# Side-chain changes in a minibinder against TsaE

The target is TsaE from Bacteroidota, a protein involved in making the tRNA modification threonylcarbamoyladenosine. The binding site is a helical patch of tyrosines, aliphatic residues and glutamates, bordered by strands and loops.

Target sequence: MKIEIPDISALPRAAEEFVGAMGQRCVFAFYGKMGAGKTTLIKAICAALHIEDTVNSPTFSIVNEYCRADNGEAVFHFDFYRIKTLKEVYDMGIEEYFYSGSICLIEWPELIEPLLPDDAVRVSIVENADGSRTVEL

Starting minibinder, 83 residues: DLEYLLHAIARHESARREFPAAEREYLRHGGELSEKSRYRRSGSRAARYYRRRYFRVRRRLLALQRAIPSVGRKVEREARANQ

All structures and binding effects described here are computed, and none is measured.

## R66P

Problem: Is R66P worth making in the binder?

Solution: Probably not; binding is predicted to fall. In the binder's second helix, Arg66 lies against target Tyr99 and hydrogen-bonds to the backbone of Tyr99 and Ser100. The proline variant has no reliable modelled pose. Proline cannot donate those bonds and, perhaps more importantly, tends to disrupt helices.

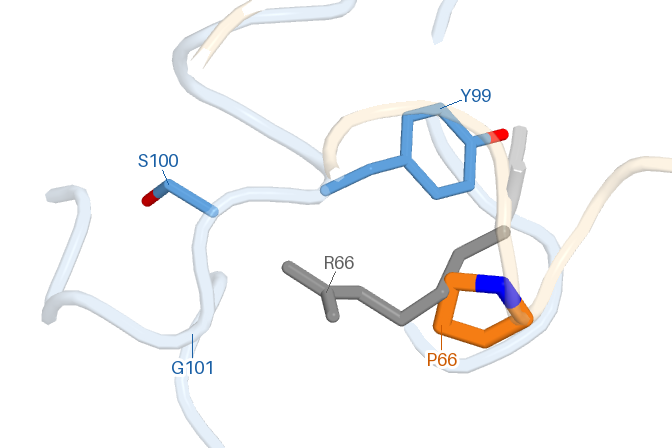
R66P laid onto the earlier design's pose, with the old side chain gray, the new one orange, and target Tyr99, Ser100 and Gly101 blue. Throughout, dashed lines are the polar contacts of just the one model drawn; the description keeps to bonds found in a majority of the models.

## R11F

Problem: What is the call on R11F: keep, cut, or indifferent?

Solution: Cut; predicted binding worsens. Arg11, in the binder's first helix, forms salt bridges with target Glu95 and Glu96. With phenylalanine, the binder's placement becomes uncertain, probably because an uncharged ring cannot pair with these acids.

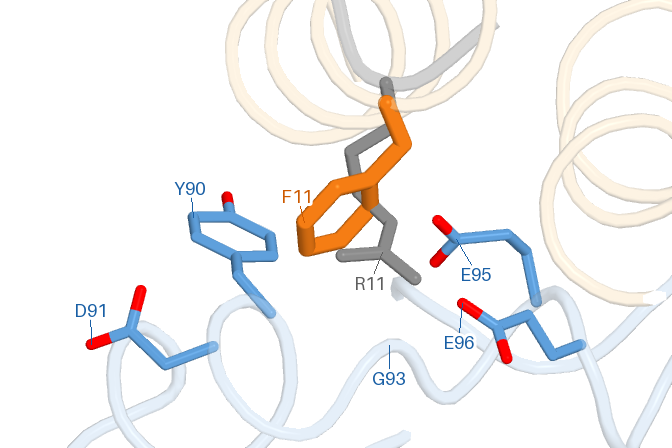
R11F overlaid on the earlier pose, near target Gly93, Glu95 and Glu96.

## S70E

Problem: Would S70E be a gain or a loss for binding?

Solution: Neither, by prediction, so serine stays. Ser70 in the binder's second helix touches target Tyr99. Glutamate reaches further, also touching Pro117 and Asp118 and hydrogen-bonding to Tyr99 and the Asp118 backbone. Its negative charge sits near that of Asp118, which may cancel the benefit.

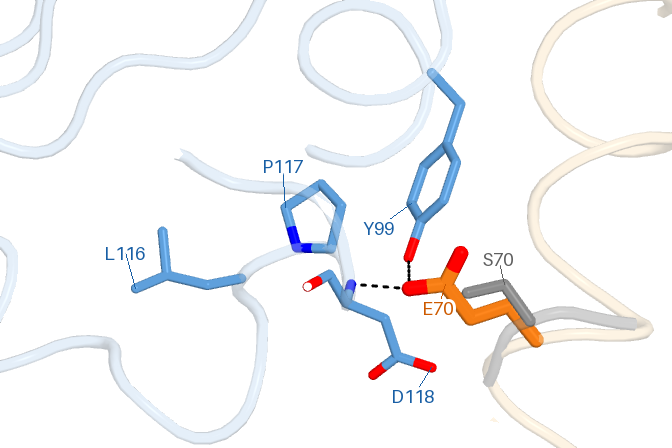
S70E beside target Tyr99, Pro117 and Asp118.

## R60L

Problem: Should the R60L variant bind worse than the best design so far?

Solution: Yes, it is expected to bind worse. Arg60 in the binder's second helix rests against target Glu96 and forms a salt bridge with it. Leucine yields no dependable pose, plausibly because it removes the charge pairing.

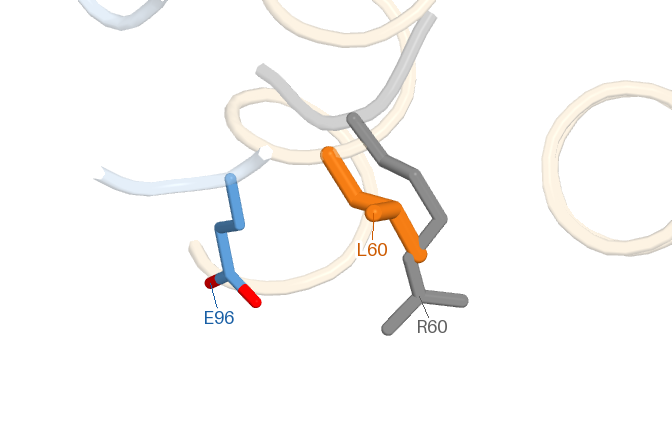
R60L beside target Glu96.

## R60Y

Problem: How should the R60Y variant rank against the best design so far?

Solution: Below it in predicted binding. Tyrosine can donate a hydrogen bond, but it cannot reproduce the salt bridge from binder Arg60 to target Glu96, and the pose is again uncertain. Both replacements suggest that this position needs positive charge.

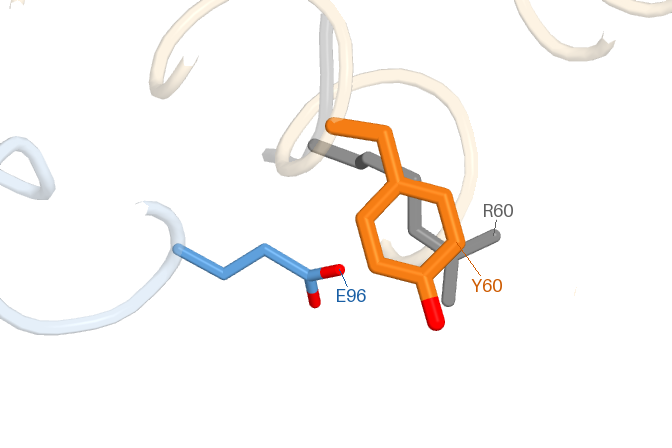
R60Y overlaid on the earlier pose, beside target Glu96.

## E3Y

Problem: Is binding increased, decreased, or unchanged by E3Y?

Solution: Unchanged in the prediction, so glutamate stays. Glu3 in the binder's first helix leans on target Tyr90, and tyrosine does the same. Binder Tyr39 gains contact with target Cys67, but the new ring itself finds no additional partner.

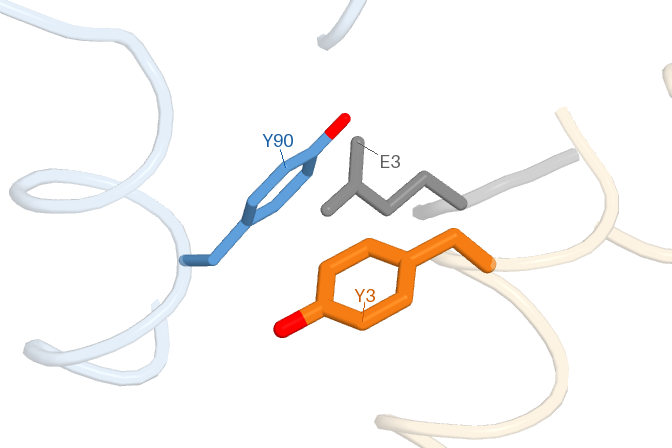
E3Y beside target Tyr90.

## A63K

Problem: Is A63K worth making?

Solution: Probably not; weaker binding is predicted. Ala63 in the binder's second helix nestles against target Glu96 and Tyr99. Lysine might seem suited to the nearby acid, yet the variant cannot be placed with confidence. The likely reason is too little room for a long side chain.

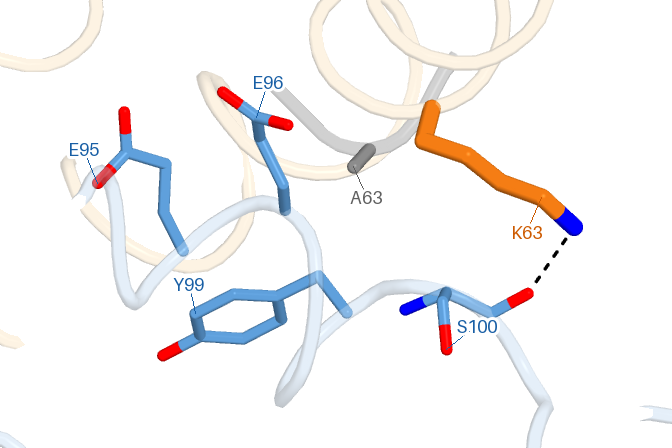
A63K among target Glu95, Glu96, Tyr99 and Ser100.

## L64T

Problem: Keep, cut, or indifferent on L64T?

Solution: Keep; predicted binding improves, making this the best design so far. In the binder's second helix, leucine and threonine both touch target Glu95, and the smaller, more polar threonine may suit that charged neighbor better. Elsewhere, binder Tyr39 gains contacts with target Cys67, Glu73 and the Ala74 backbone, while binder Lys74 loses a hydrogen bond to target Pro114. The benefit could therefore be partly indirect.

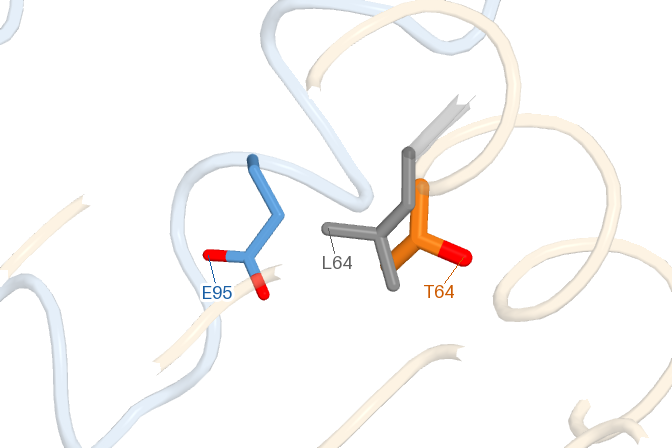
L64T beside target Glu95.

## T64K

Problem: Would T64K be a gain or a loss?

Solution: A large predicted loss, so threonine stays. Binder Thr64 sits against target Glu95, whereas lysine leaves the complex without a trustworthy pose. Despite its complementary charge, lysine may be too long here, which would also fit the preference for threonine over leucine.

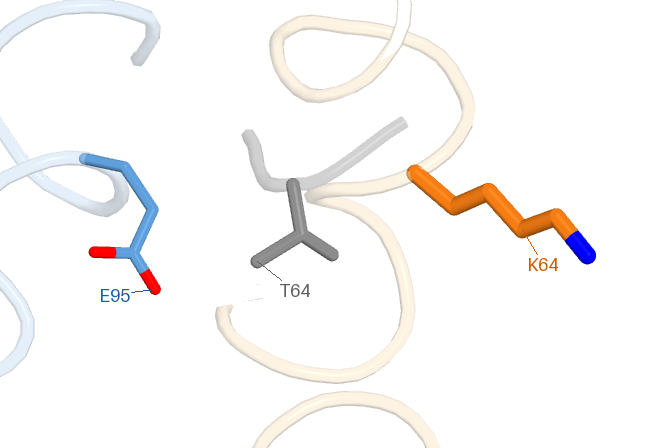
T64K beside target Glu95.

## R38P

Problem: Should the R38P variant bind worse than the best design so far?

Solution: No, it is predicted to bind better, and the change joins L64T. Binder loop residue Arg38 only grazes target Glu73 and Ala74, and proline makes no lasting contact. Its neighbors rearrange, however: binder Ser37 gains a hydrogen bond to the target's Gly72 backbone, and binder Tyr39 trades backbone hydrogen bonds for one to target Glu65. Proline may stiffen the loop in a useful shape.

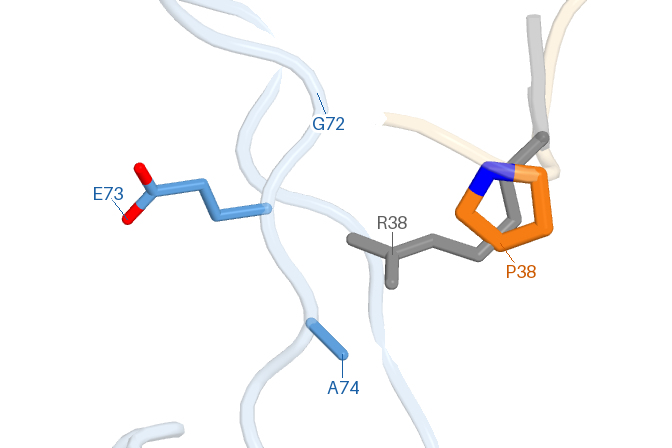
R38P near target Gly72, Glu73 and Ala74.

## D1M

Problem: Where should the D1M variant rank against the best design so far?

Solution: Above it in predicted binding, so D1M is carried forward too. At the binder's N-terminus, Asp1 merely brushes target Tyr90. Methionine settles against target Pro114 and Leu115, a nonpolar surface that probably suits its flexible, hydrophobic side chain. Binder His7 also gains contact with target Asp91.

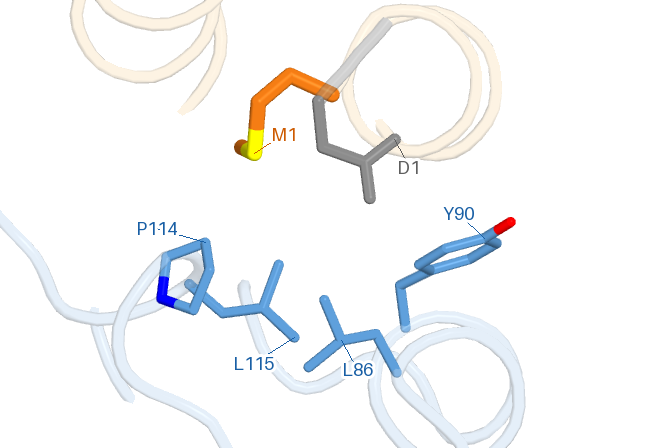
D1M among target Leu86, Tyr90, Pro114 and Leu115.

## R66V

Problem: Does R66V leave binding increased, decreased, or unchanged?

Solution: Unchanged, as computed, so arginine stays. Binder Arg66 hydrogen-bonds to the backbone of target Tyr99 and Ser100, while valine simply rests on Tyr99. Those bonds appear replaceable, which suggests that proline's earlier penalty comes from disturbing the helix.

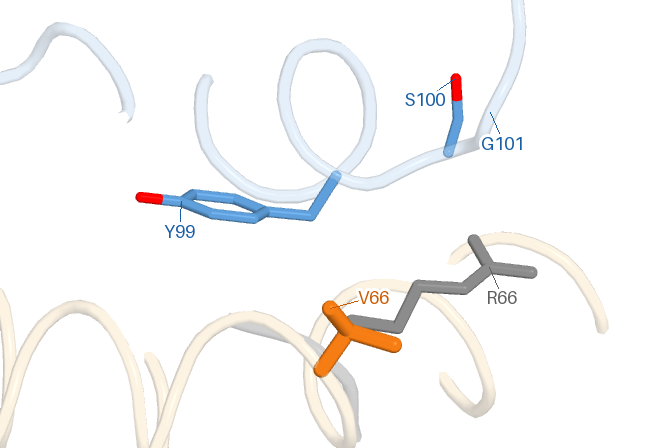
R66V beside target Tyr99, Ser100 and Gly101.

## H7Y

Problem: Is H7Y worth making?

Solution: Not for binding; no change is expected, and histidine stays. His7 in the binder's first helix touches target Tyr90 and Asp91. Tyrosine keeps the Tyr90 contact and exchanges Asp91 for a hydrogen bond to Lys87. The trade seems even, although binder Glu3 also gains a salt bridge to target Lys87.

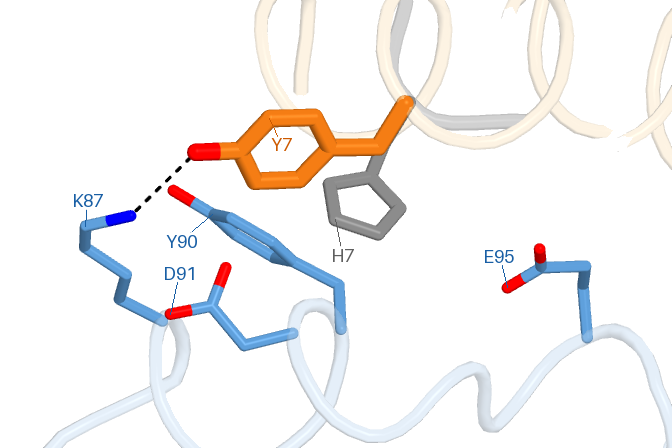
H7Y near target Lys87, Tyr90 and Asp91.

## S37T

Problem: What is the call on S37T: keep, cut, or indifferent?

Solution: Indifferent; predicted binding is flat, and serine stays. In the binder's loop, both residues touch target Gly72 and hydrogen-bond to its backbone. Threonine's extra methyl group apparently adds nothing.

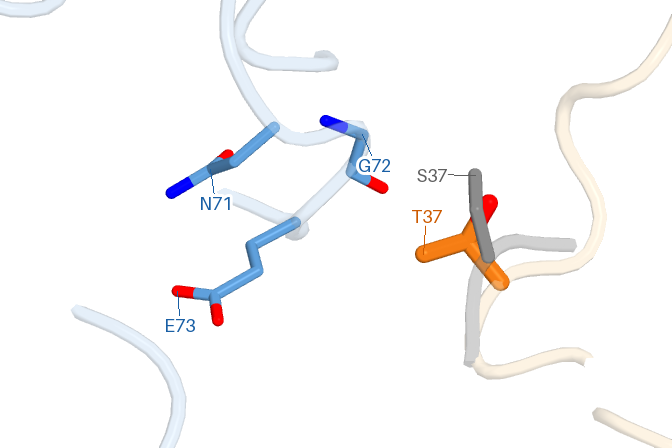
S37T beside target Asn71, Gly72 and Glu73.

## S70E with D1M+R38P+L64T

Problem: Would S70E be a gain or a loss in the binder carrying D1M+R38P+L64T?

Solution: Neither is predicted, and serine again stays. Binder Ser70 now already hydrogen-bonds to target Tyr99. Glutamate preserves that bond and adds contacts with Pro117 and Asp118, including a backbone hydrogen bond. As before, repulsion from target Asp118 may offset them.

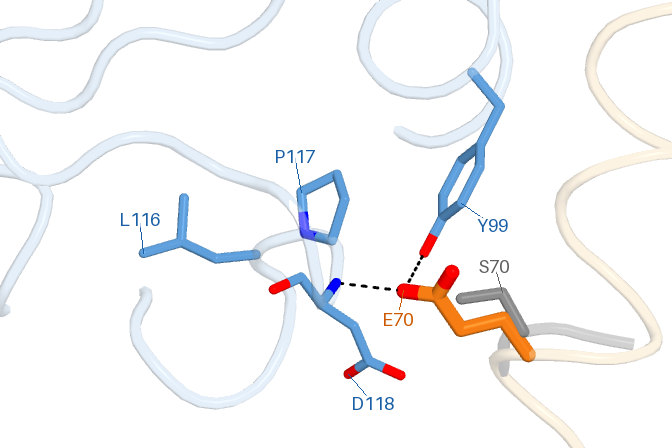
S70E near target Tyr99, Leu116, Pro117 and Asp118.

## Y4I

Problem: Should the Y4I variant bind worse than the best design so far?

Solution: Yes, far worse by prediction. Tyr4 in the binder's first helix spans target Tyr90, Ile94, Glu95 and Leu115. Isoleucine retains Tyr90 and Leu115 but misses Ile94 and Glu95, and binder His7 loses touch with target Asp91. Hydrophobicity alone seems insufficient without the ring's reach and shape.

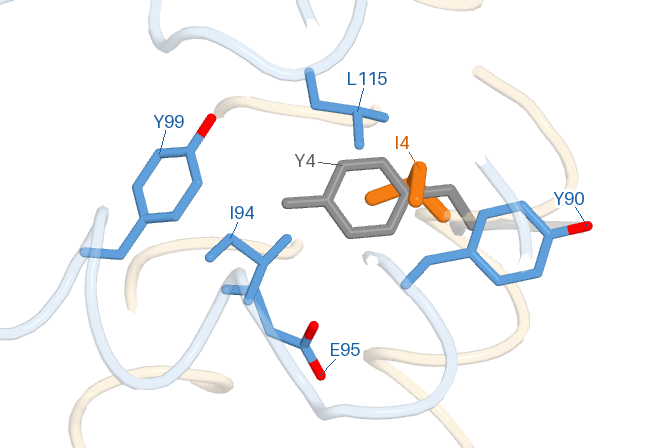
Y4I among target Tyr90, Ile94, Glu95 and Leu115.

## Y4S

Problem: How should the Y4S variant rank against the best design so far?

Solution: Far below it in predicted binding, so tyrosine stays. Of the target residues that binder Tyr4 covers, serine reaches only Tyr90, and binder Glu3 loses its hydrogen bond to that residue. As with isoleucine, the smaller side chain probably leaves a largely hydrophobic pocket underfilled.

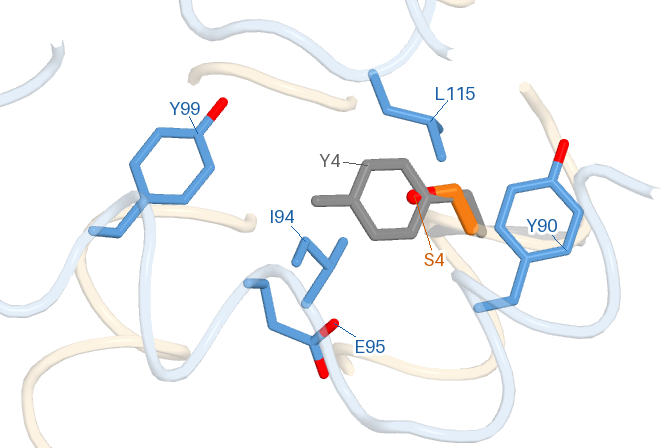
Y4S among target Tyr90, Ile94, Glu95 and Leu115.

## D1M+R38P+L64T

The best design overall carries D1M+R38P+L64T. It is predicted to bind far better than the starting design, and its interface is modelled with confidence.

Final sequence: MLEYLLHAIARHESARREFPAAEREYLRHGGELSEKSPYRRSGSRAARYYRRRYFRVRRRLLATQRAIPSVGRKVEREARANQ

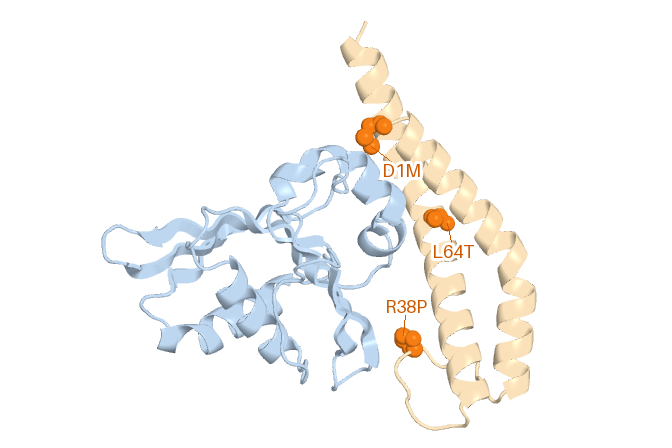
The whole final complex, with the target pale blue, the binder pale orange, and the side chains of D1M+R38P+L64T as orange spheres.

## What TsaE wants from a binder

The predictions favor a large aromatic side chain at binder position 4, covering target Tyr90, Ile94 and Leu115, with a hydrophobic residue such as Met1 extending the coverage to target Pro114. They also favor arginines at binder positions 11 and 60, facing the acidic patch of target Glu95 and Glu96.

Close to those same acids, size appears to matter more than charge: compact Ala63 and Thr64 are preferred in the binder. In its loop, Pro38 is favored, perhaps because it positions Ser37 and Tyr39 against the target. Binder positions 3, 7, 37 and 70 tolerate the replacements tried, as does position 66 with valine, but added contacts there bring no predicted gain.

The predictions argue against shrinking binder Tyr4, removing the charge of Arg11 or Arg60, placing lysine at position 63 or 64, and putting proline into the helix at position 66.